# A Strand in the Gap: Binder Design on a DUF2804 Domain

The surface covered here is a largely greasy sheet with charged residues scattered around it. The target is a DUF2804 domain-containing protein from Bacillota, and the binder is an 83-residue minibinder. Its first strand runs between two target strands, while its second and third helices cover neighbouring side chains. Every structure and every binding effect described below was computed, not measured in a laboratory.

Target sequence: MPFGFNIGYGFGDTSAASENMVFYADKCHKLDQVVFNIPPDSFVKPWTFSSNDGRFEMDFVPIIDRYAKMNAVIISSVQHQVFGRFTGRVVLDDGRTLEIRDLMGFAEKVSNTW

Starting binder sequence: GERYSAFALSGEGVSANSPELRELLEEFARLQNSMTDESSDEQFDRVFELFTQIMIKLAQGAESREDVVALLEALNRRFRARQ

In silico complex, binder last:
Amino acid sequence: MPFGFNIGYGFGDTSAASENMVFYADKCHKLDQVVFNIPPDSFVKPWTFSSNDGRFEMDFVPIIDRYAKMNAVIISSVQHQVFGRFTGRVVLDDGRTLEIRDLMGFAEKVSNTW
Amino acid sequence: GERYSAFALSGEGVSANSPELRELLEEFARLQNSMTDESSDEQFDRVFELFTQIMIKLAQGAESREDVVALLEALNRRFRARQ
Repeated sequence: MPFGFNIGYGFGDTSAASENMVFYADKCHKLDQVVFNIPPDSFVKPWTFSSNDGRFEMDFVPIIDRYAKMNAVIISSVQHQVFGRFTGRVVLDDGRTLEIRDLMGFAEKVSNTW
Repeated sequence: GERYSAFALSGEGVSANSPELRELLEEFARLQNSMTDESSDEQFDRVFELFTQIMIKLAQGAESREDVVALLEALNRRFRARQ
């Protein structure tokens, strides 16, 4: 069955976690807040993700950190686009649990300085 | 300011009612199945673009809800940031 997710937070008011969603079998399932636990010393060591309601729990095993930096006169942007594999579990709106194994995806951190 | 995002999509088994979505999904599956840590920056950029475009179309096909609107806004920001 088709599966996908999008989660994100930062810059602006993301307290409602409005972007956090799972797509399964042509339906959307809303997630609440999800915390990114990024290793402080490396983007290519394993990350973890946990939601405040237990509905999204993932380990992420990085493959490569696609690093990019841009410096303009008024803005600096540093991007870490990490490609890797997600393994974990998701609880759908109807209470079903999906087990996810080695699903390729991206996890990003973008820092902009004005 | 800092922004965090993560996303993933199964590259196979996704049904598509529009020819445009189907073409995107087919290209995504081909690239995803061939990618390694030795893949080019262009291949990674294309997979990222395809994923973002596919997610936008899936969200547009969902029932109208406040959280779908916010998701679409976030996906469009991500797409513009990579251009």

On one side, the binder's first strand paired through its backbone with target F3, F5, I7 and Y9. On the other, it paired with target F106, E108, V110 and N112. Aromatic target residues, among them F23, F36, F83 and F106, offered broad nonpolar contact. Target K109 and R66 carried positive charge, E19 and E108 negative. The binder answered with E2 beside K109, D41 and D45 beside R66, and R3 beside E19.

In each trial, swaps were made on the template, meaning the best design so far. A swap was carried forward only if the new design was predicted to beat it.

## Trial 1: F7M and S10D

The swaps were F7M in the first strand and S10D in the loop after it. Under F7M with S10D, predicted affinity for the target went up, and both became part of the template.

Binder F7 had paired with target F106 through the backbone and rested its ring on the same residue. M7 kept both contacts. D10 kept the backbone bond of S10 to target F3 and added side-chain contact with F3 and L103. Methionine is nonpolar and flexible, so it could plausibly replace the ring against F106, but the two swaps came together and neither can be given the credit.

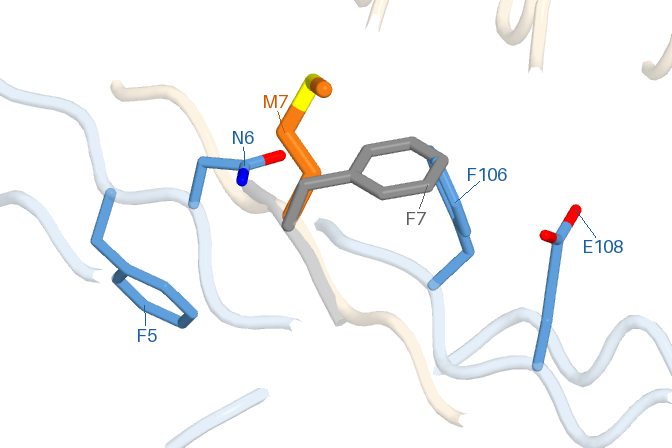
F7M on the binder, with the old side chain in gray, the new one in orange, and target residues F5, N6, F106 and E108 in blue. Dashes in these pictures mark polar contacts in a single prediction; the text counts only contacts that most of the models share.

## Trial 2: Y4N, A6M and R78F

Two swaps fell in the first strand, Y4N and A6M, and one in the third helix, R78F. Scoring of this trio against the target placed it below the template in predicted binding, so the template stood.

Binder Y4 had lain against target Y9, F36, I38 and K109; N4 kept only F36, along with the backbone pairing to Y9. M6 reached more nonpolar residues than A6 had, adding target F5, F56 and F86. F78 gave up a hydrogen bond to target N6 and lay against F106 and E108 instead. Asparagine is smaller and more polar than tyrosine, which probably cost contact at position 4, though the trial does not separate the three effects.

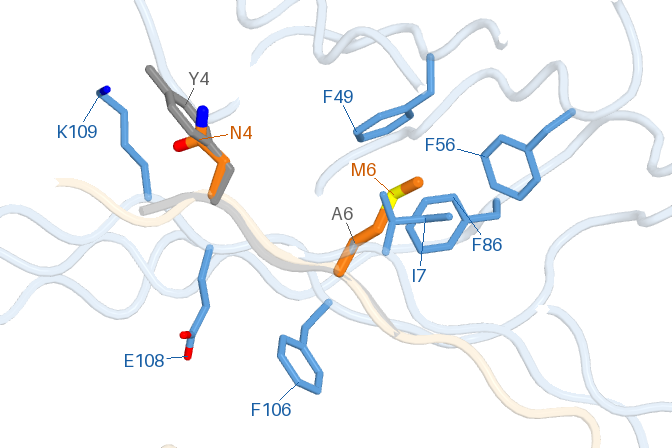
Y4N and A6M on the binder, near target I7, F36's neighbour F49, F56, F86, F106, E108 and K109.

## Trial 3: Y4R

This trial put a single swap, Y4R, into the first strand. Benchmarked against the template, the Y4R variant ranked about equally for predicted binding and was not carried forward.

R4 kept the backbone pairing with target Y9 and the contacts with Y9, F36 and I38. Its side chain also formed a hydrogen bond to the backbone of F36. Where Y4 had rested against target K109, however, there were now two positive charges close together. That looks like a liability, yet the prediction showed no clear loss, and the contacts do not settle why.

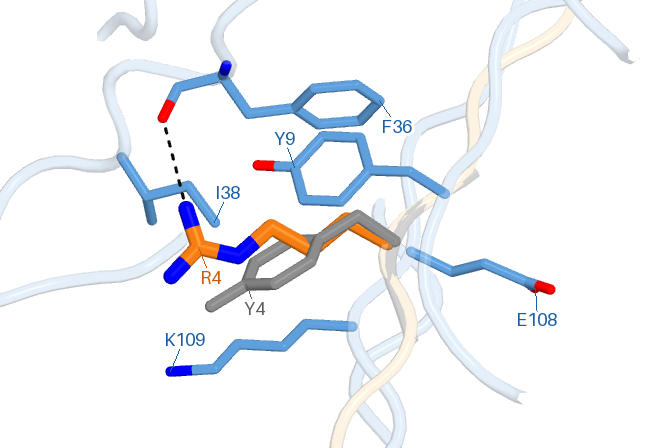
Y4R on the binder, facing target Y9, F36, I38, E108 and K109.

## Trial 4: A8V

The swap was A8V, near the end of the first strand. Under A8V, predicted affinity for the target held about steady, and the template kept A8.

Both side chains touched target F5, F86 and L103, and both kept the backbone pairing with F5. Valine is somewhat larger but equally nonpolar, so it probably suited the same greasy surroundings without finding a new partner there.

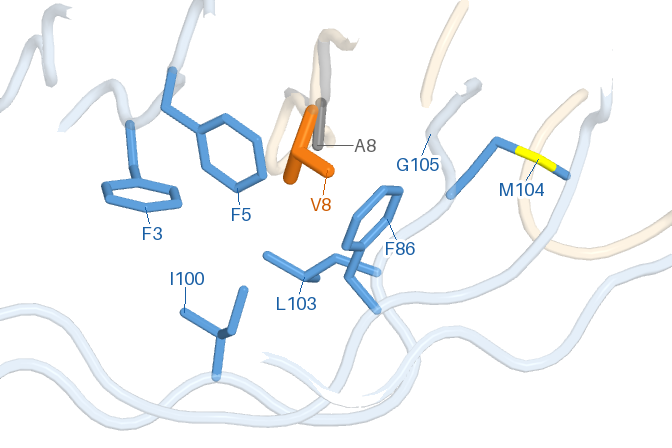
A8V on the binder, among target F3, F5, F86, I100, L103, M104 and G105.

## Trial 5: R3E and A8M

R3E reversed a charge in the first strand, and A8M lengthened a nonpolar side chain there. Scoring of the pair against the target placed it about level with the template in predicted binding, and neither swap was kept.

Binder R3 had formed a salt bridge with target E19. E3 could not, since both residues are negative, though its backbone pairing with V110 survived. M8 kept the contacts of A8 and added target F3 and I100. The wider nonpolar contact may have made up for the lost salt bridge, but the paired swaps leave that open.

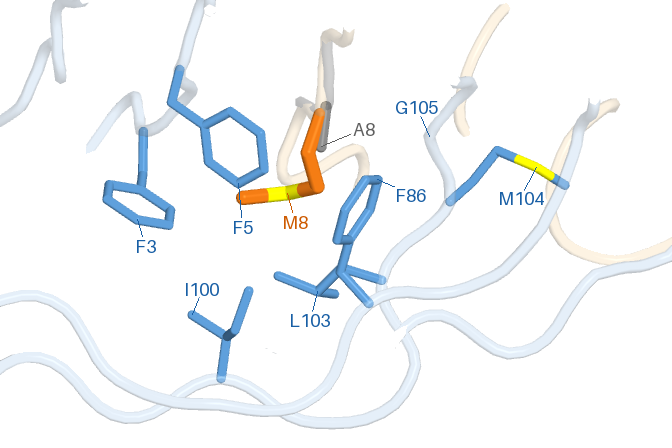
A8M on the binder, among target F3, F5, F86, I100, L103, M104 and G105.

## Trial 6: M7L, A62S and V68A

The swaps were M7L in the first strand, A62S at the end of the second helix and V68A in the third helix. Benchmarked against the template, the triple variant ranked lower for predicted binding, and the template was unchanged.

L7 kept the backbone pairing with target F106, but its side chain touched N6 rather than F106. S62 left target F23 for D26 and K27, while A68 still met M21. Elsewhere, binder F51 lost F83 and L58 lost F23. The overall loss of nonpolar contact probably hurt, but no single swap can be blamed.

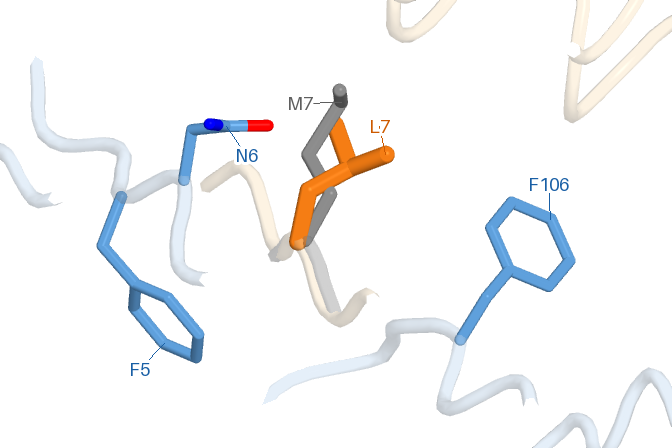
M7L on the binder, beside target F5, N6 and F106.

## Trial 7: D10S, V14A and A74S

D10S and V14A altered the loop after the first strand, and A74S altered the third helix. Under these three swaps, predicted affinity for the target held about steady, so the template kept its residues.

S10 preserved the backbone bond and side-chain contact with target F3 but lost L103. Position 14 had no lasting target contact before or after. S74 lost the contact A74 had made with target E19. The charge of D10 had no salt-bridge partner on the target, which may be why serine could stand in for it at little predicted cost.

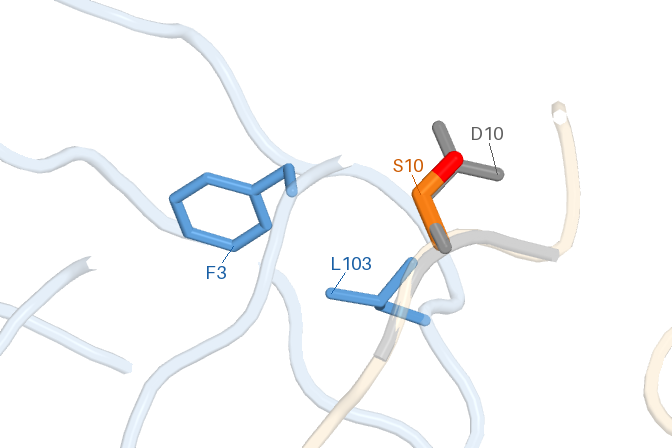
D10S on the binder, beside target F3 and L103.

## Trial 8: G1H, L9V and M55L

G1H and L9V sat at either end of the first strand, and M55L in the second helix. Scoring of this trio against the target placed it above the template in predicted binding, and all three swaps were carried forward.

H1 kept the backbone pairing of G1 with target N112 and added contact with F11 and W114. V9, like L9, had only slight contact with the target. L55 met the same residues as M55: target G4, F5 and F23. The aromatic ring of histidine offered surface that glycine lacks, which may have helped, though the trial does not isolate it.

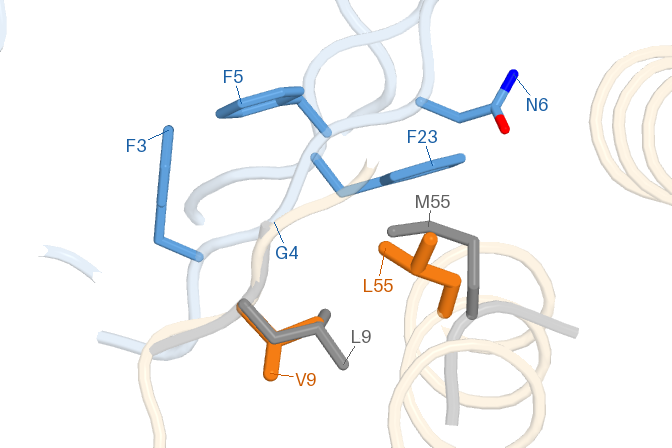
L9V and M55L on the binder, near target F3, G4, F5, N6 and F23.

## Trial 9: T36V

The swap was T36V, in the loop before the second helix. Benchmarked against the template, the T36V variant ranked lower for predicted binding, and T36 stayed.

T36 had only grazed target I63, and V36 had no lasting contact at all. Farther away, binder R3 lost contact with target Y9, and V14 and L58 both lost P2. So slight a change at position 36 does not explain the result.

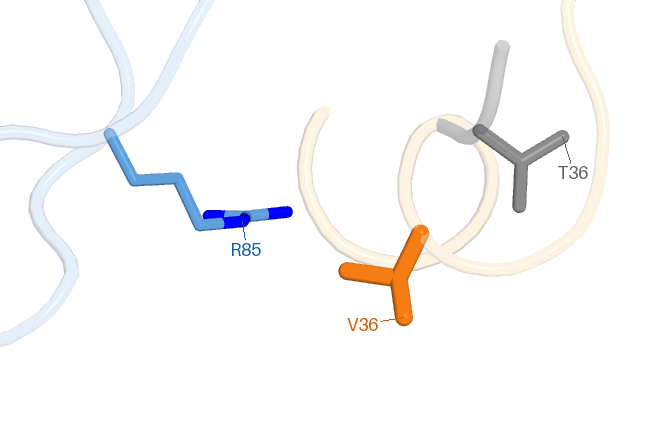
T36V on the binder, with the old binder laid onto the new pose and target R85 shown.

## Trial 10: E2Q, S15D and D41G

E2Q changed the first strand, S15D the loop after it, and D41G the start of the second helix. Under these swaps, predicted affinity for the target went down, and the template was retained.

Q2 kept the backbone pairing with target F11 and gained a hydrogen bond to S111, but lost the salt bridge with K109. G41 lost the salt bridge that D41 had made with R66. D15 lost a faint contact with P2, and binder D67 no longer bridged to target K30. Removing negative charge opposite K109 and R66 probably weakened the attraction, although S15D may also have contributed.

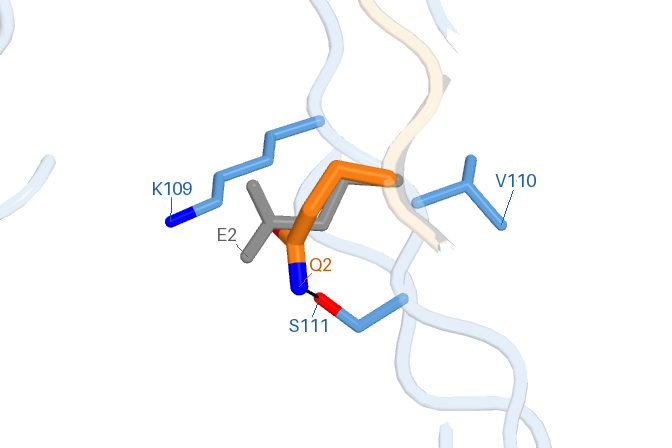
E2Q on the binder, facing target K109, V110 and S111.

## Trial 11: M7F, A70L and R78N

M7F returned a ring to the first strand, while A70L and R78N changed the third helix. Scoring of this trio against the target placed it far below the template in predicted binding, so none was kept.

F7 held on to target F106 but lost N6. L70 lost the contact of A70 with M21, and N78 lost both the contact and the salt bridge that R78 had made with E108. Asparagine carries no charge to pair with E108, a likely part of the cost, but the three effects cannot be separated.

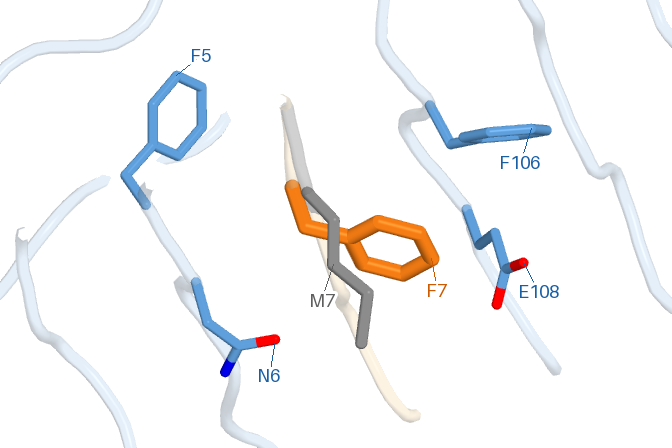
M7F on the binder, near target F5, N6, F106 and E108.

## Trial 12: D10S and R82S

D10S was paired here with R82S, near the end of the third helix. Benchmarked against the template, the double variant ranked about equally for predicted binding, and the template did not change.

S10 kept the backbone bond with target F3, though its side chain now touched only L103. The larger change was at position 82, where R82 had hydrogen-bonded to target Q79 and formed a salt bridge with E108. S82 merely brushed Q79 and V110. The contacts do not explain why so much could be lost at no clear predicted cost.

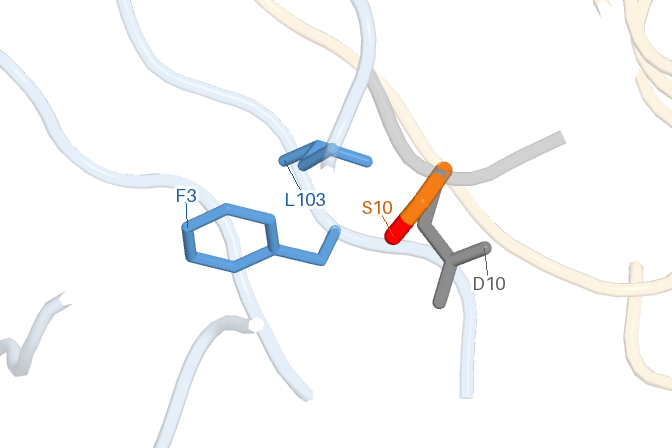
D10S on the binder, beside target F3 and L103.

## Trial 13: F44V

The swap was F44V, in the second helix. Under F44V, predicted affinity for the target went down, and F44 stayed in the template.

F44 had covered target I64, R66 and F83; V44 kept only R66. Binder M35 and V47 both moved into contact with F83, but R3 lost its hydrogen bond to the backbone of target G10. Valine is smaller and has no aromatic ring, so it probably left this nonpolar patch less well covered.

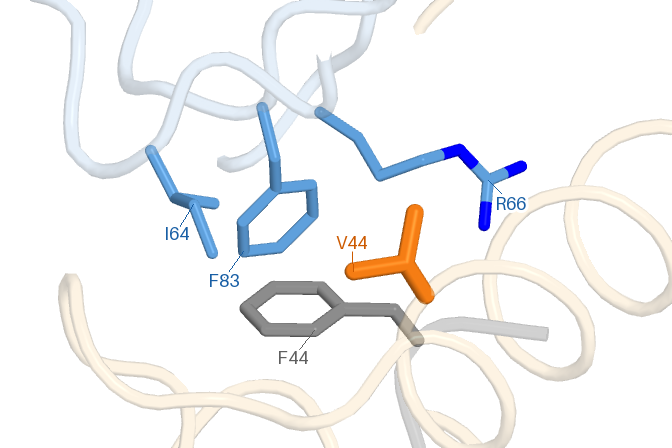
F44V on the binder, facing target I64, R66 and F83.

## Trial 14: A6I and R82K

A6I enlarged a side chain in the first strand, and R82K exchanged one positive residue for another in the third helix. Scoring of the pair against the target placed it below the template in predicted binding, and neither was carried forward.

I6 kept the backbone pairing with target I7 and reached F5, F49, F56 and F86 as well. K82 kept a hydrogen bond to Q79 but lost the salt bridge with E108. Binder M7 also lost N6. Added bulk at position 6 may have fitted poorly despite its extra contacts, but R82K prevents a firm conclusion.

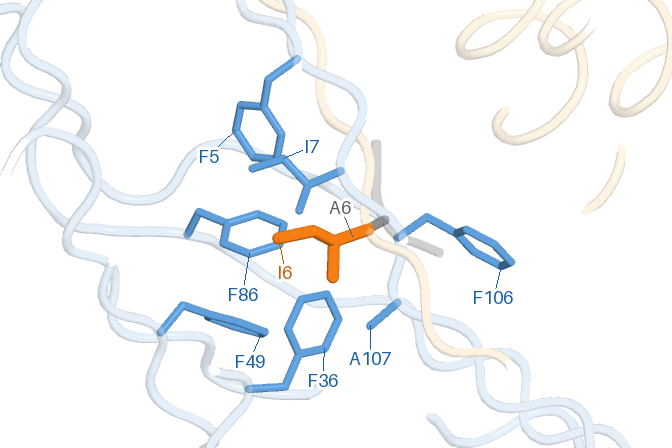
A6I on the binder, among target F5, I7, F36, F49, F86, F106 and A107.

## Trial 15: F48V

The swap was F48V, in the second helix. Benchmarked against the template, the F48V variant ranked higher for predicted binding and became the new template.

F48 had lain against target F106. V48 kept that contact and added F83, which the neighbouring binder residue V47 also reached. In exchange, M7 lost N6 and F51 lost F83. A smaller nonpolar side chain seems to have suited this spot between aromatic residues.

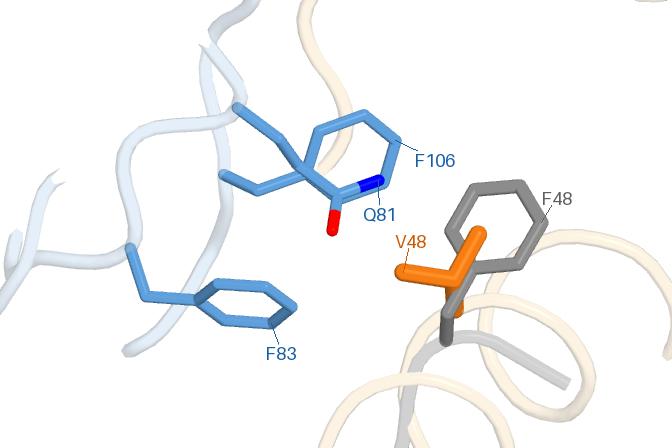
F48V on the binder, near target Q81, F83 and F106.

## Trial 16: Y4R

Y4R was tried again, now on a template carrying H1, V9, V48 and L55. Under Y4R, predicted affinity for the target went down sharply, and Y4 was kept.

R4 again touched target Y9, F36 and I38, bonded to the backbone of F36 and sat close to the like charge of K109. This time binder E2 also lost its backbone pairing with target F11. Repulsion from K109 may have contributed, but the contacts at position 4 matched those of the earlier, level result and cannot explain the difference.

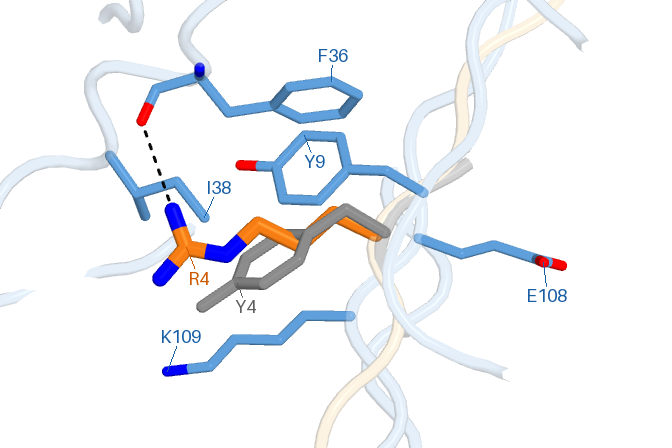
Y4R on the later template, facing target Y9, F36, I38, E108 and K109.

## Trial 17: S15D

S15D was made alone, in the loop after the first strand. Scoring of S15D against the target placed it far below the template in predicted binding, and S15 remained.

S15 had only light contact with target M1 and P2, and D15 had none that lasted. Farther off, binder D67 lost its salt bridge with target K30, and L55 lost F23. Those distant losses may have mattered, but the contacts at position 15 do not account for so large a drop.

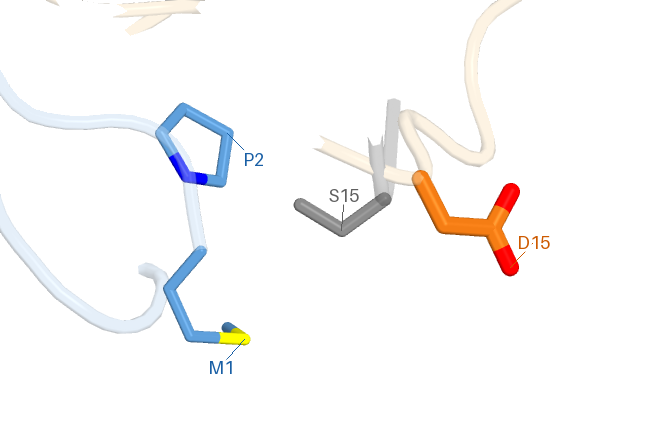
S15D on the binder, beside target M1 and P2.

## Trial 18: Y4R and S64N

Y4R was combined with S64N, in the loop between the second and third helices. Benchmarked against the template, the double variant ranked lower for predicted binding, and neither swap was adopted.

R4 kept its bond to the backbone of target F36 but touched fewer side chains than Y4, losing Y9 and I38, and again sat near K109. N64 made only faint contact with C28. Binder E2 lost both its backbone pairing with F11 and its contact with S111. Like charge at K109 and lost nonpolar contact may both have counted, though S64N clouds the comparison.

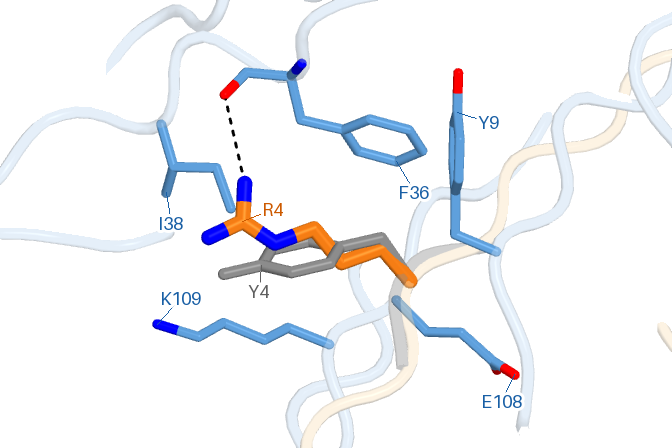
Y4R on the binder, from the pair with S64N, facing target Y9, F36, I38, E108 and K109.

## The best design

The best design overall was the template set by F48V. It also carried F7M, S10D, G1H, L9V and M55L, and was predicted to bind far better than the starting design.

Final binder sequence: HERYSAMAVDGEGVSANSPELRELLEEFARLQNSMTDESSDEQFDRVVELFTQILIKLAQGAESREDVVALLEALNRRFRARQ

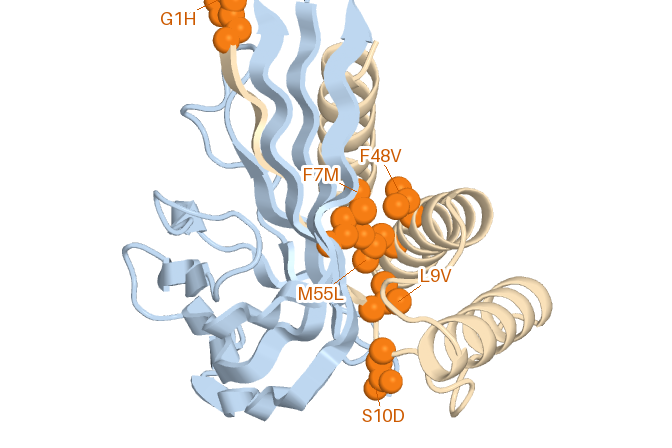
The whole final complex, with the target in pale blue, the binder in pale orange, and side chains that differ from the start as orange spheres.

## What this target wants from a binder

The predictions favor a first strand that pairs with target strands on both sides and carries side chains matched to each neighbour. At position 4, they favor tyrosine, which covers Y9, F36 and I38 without placing positive charge near K109. Arginine there ranged from level to far worse. Small A6 is the safer choice, since both larger replacements fell in combined trials. M7 is favored over phenylalanine or leucine, though never in isolation. Position 8 accepts alanine or valine, and position 10 appears to tolerate aspartate or serine.

In the second helix, F44 should stay large and aromatic over I64 and F83, while position 48 favors the smaller valine near F83 and F106. L55 suits the nonpolar patch at F5 and F23, and H1 adds contact at W114, but those two arrived together.

Charge should be complementary: acids at E2, D41 and D45 face K109 and R66, and R78 faces E108. The evidence for E2, D41 and R78 comes from combined swaps, and D45 was never varied. R82 also meets E108, yet its loss alongside D10S carried no clear predicted penalty. The predictions advise against aspartate at position 15 and valine at position 36, even though the contacts there offer little explanation.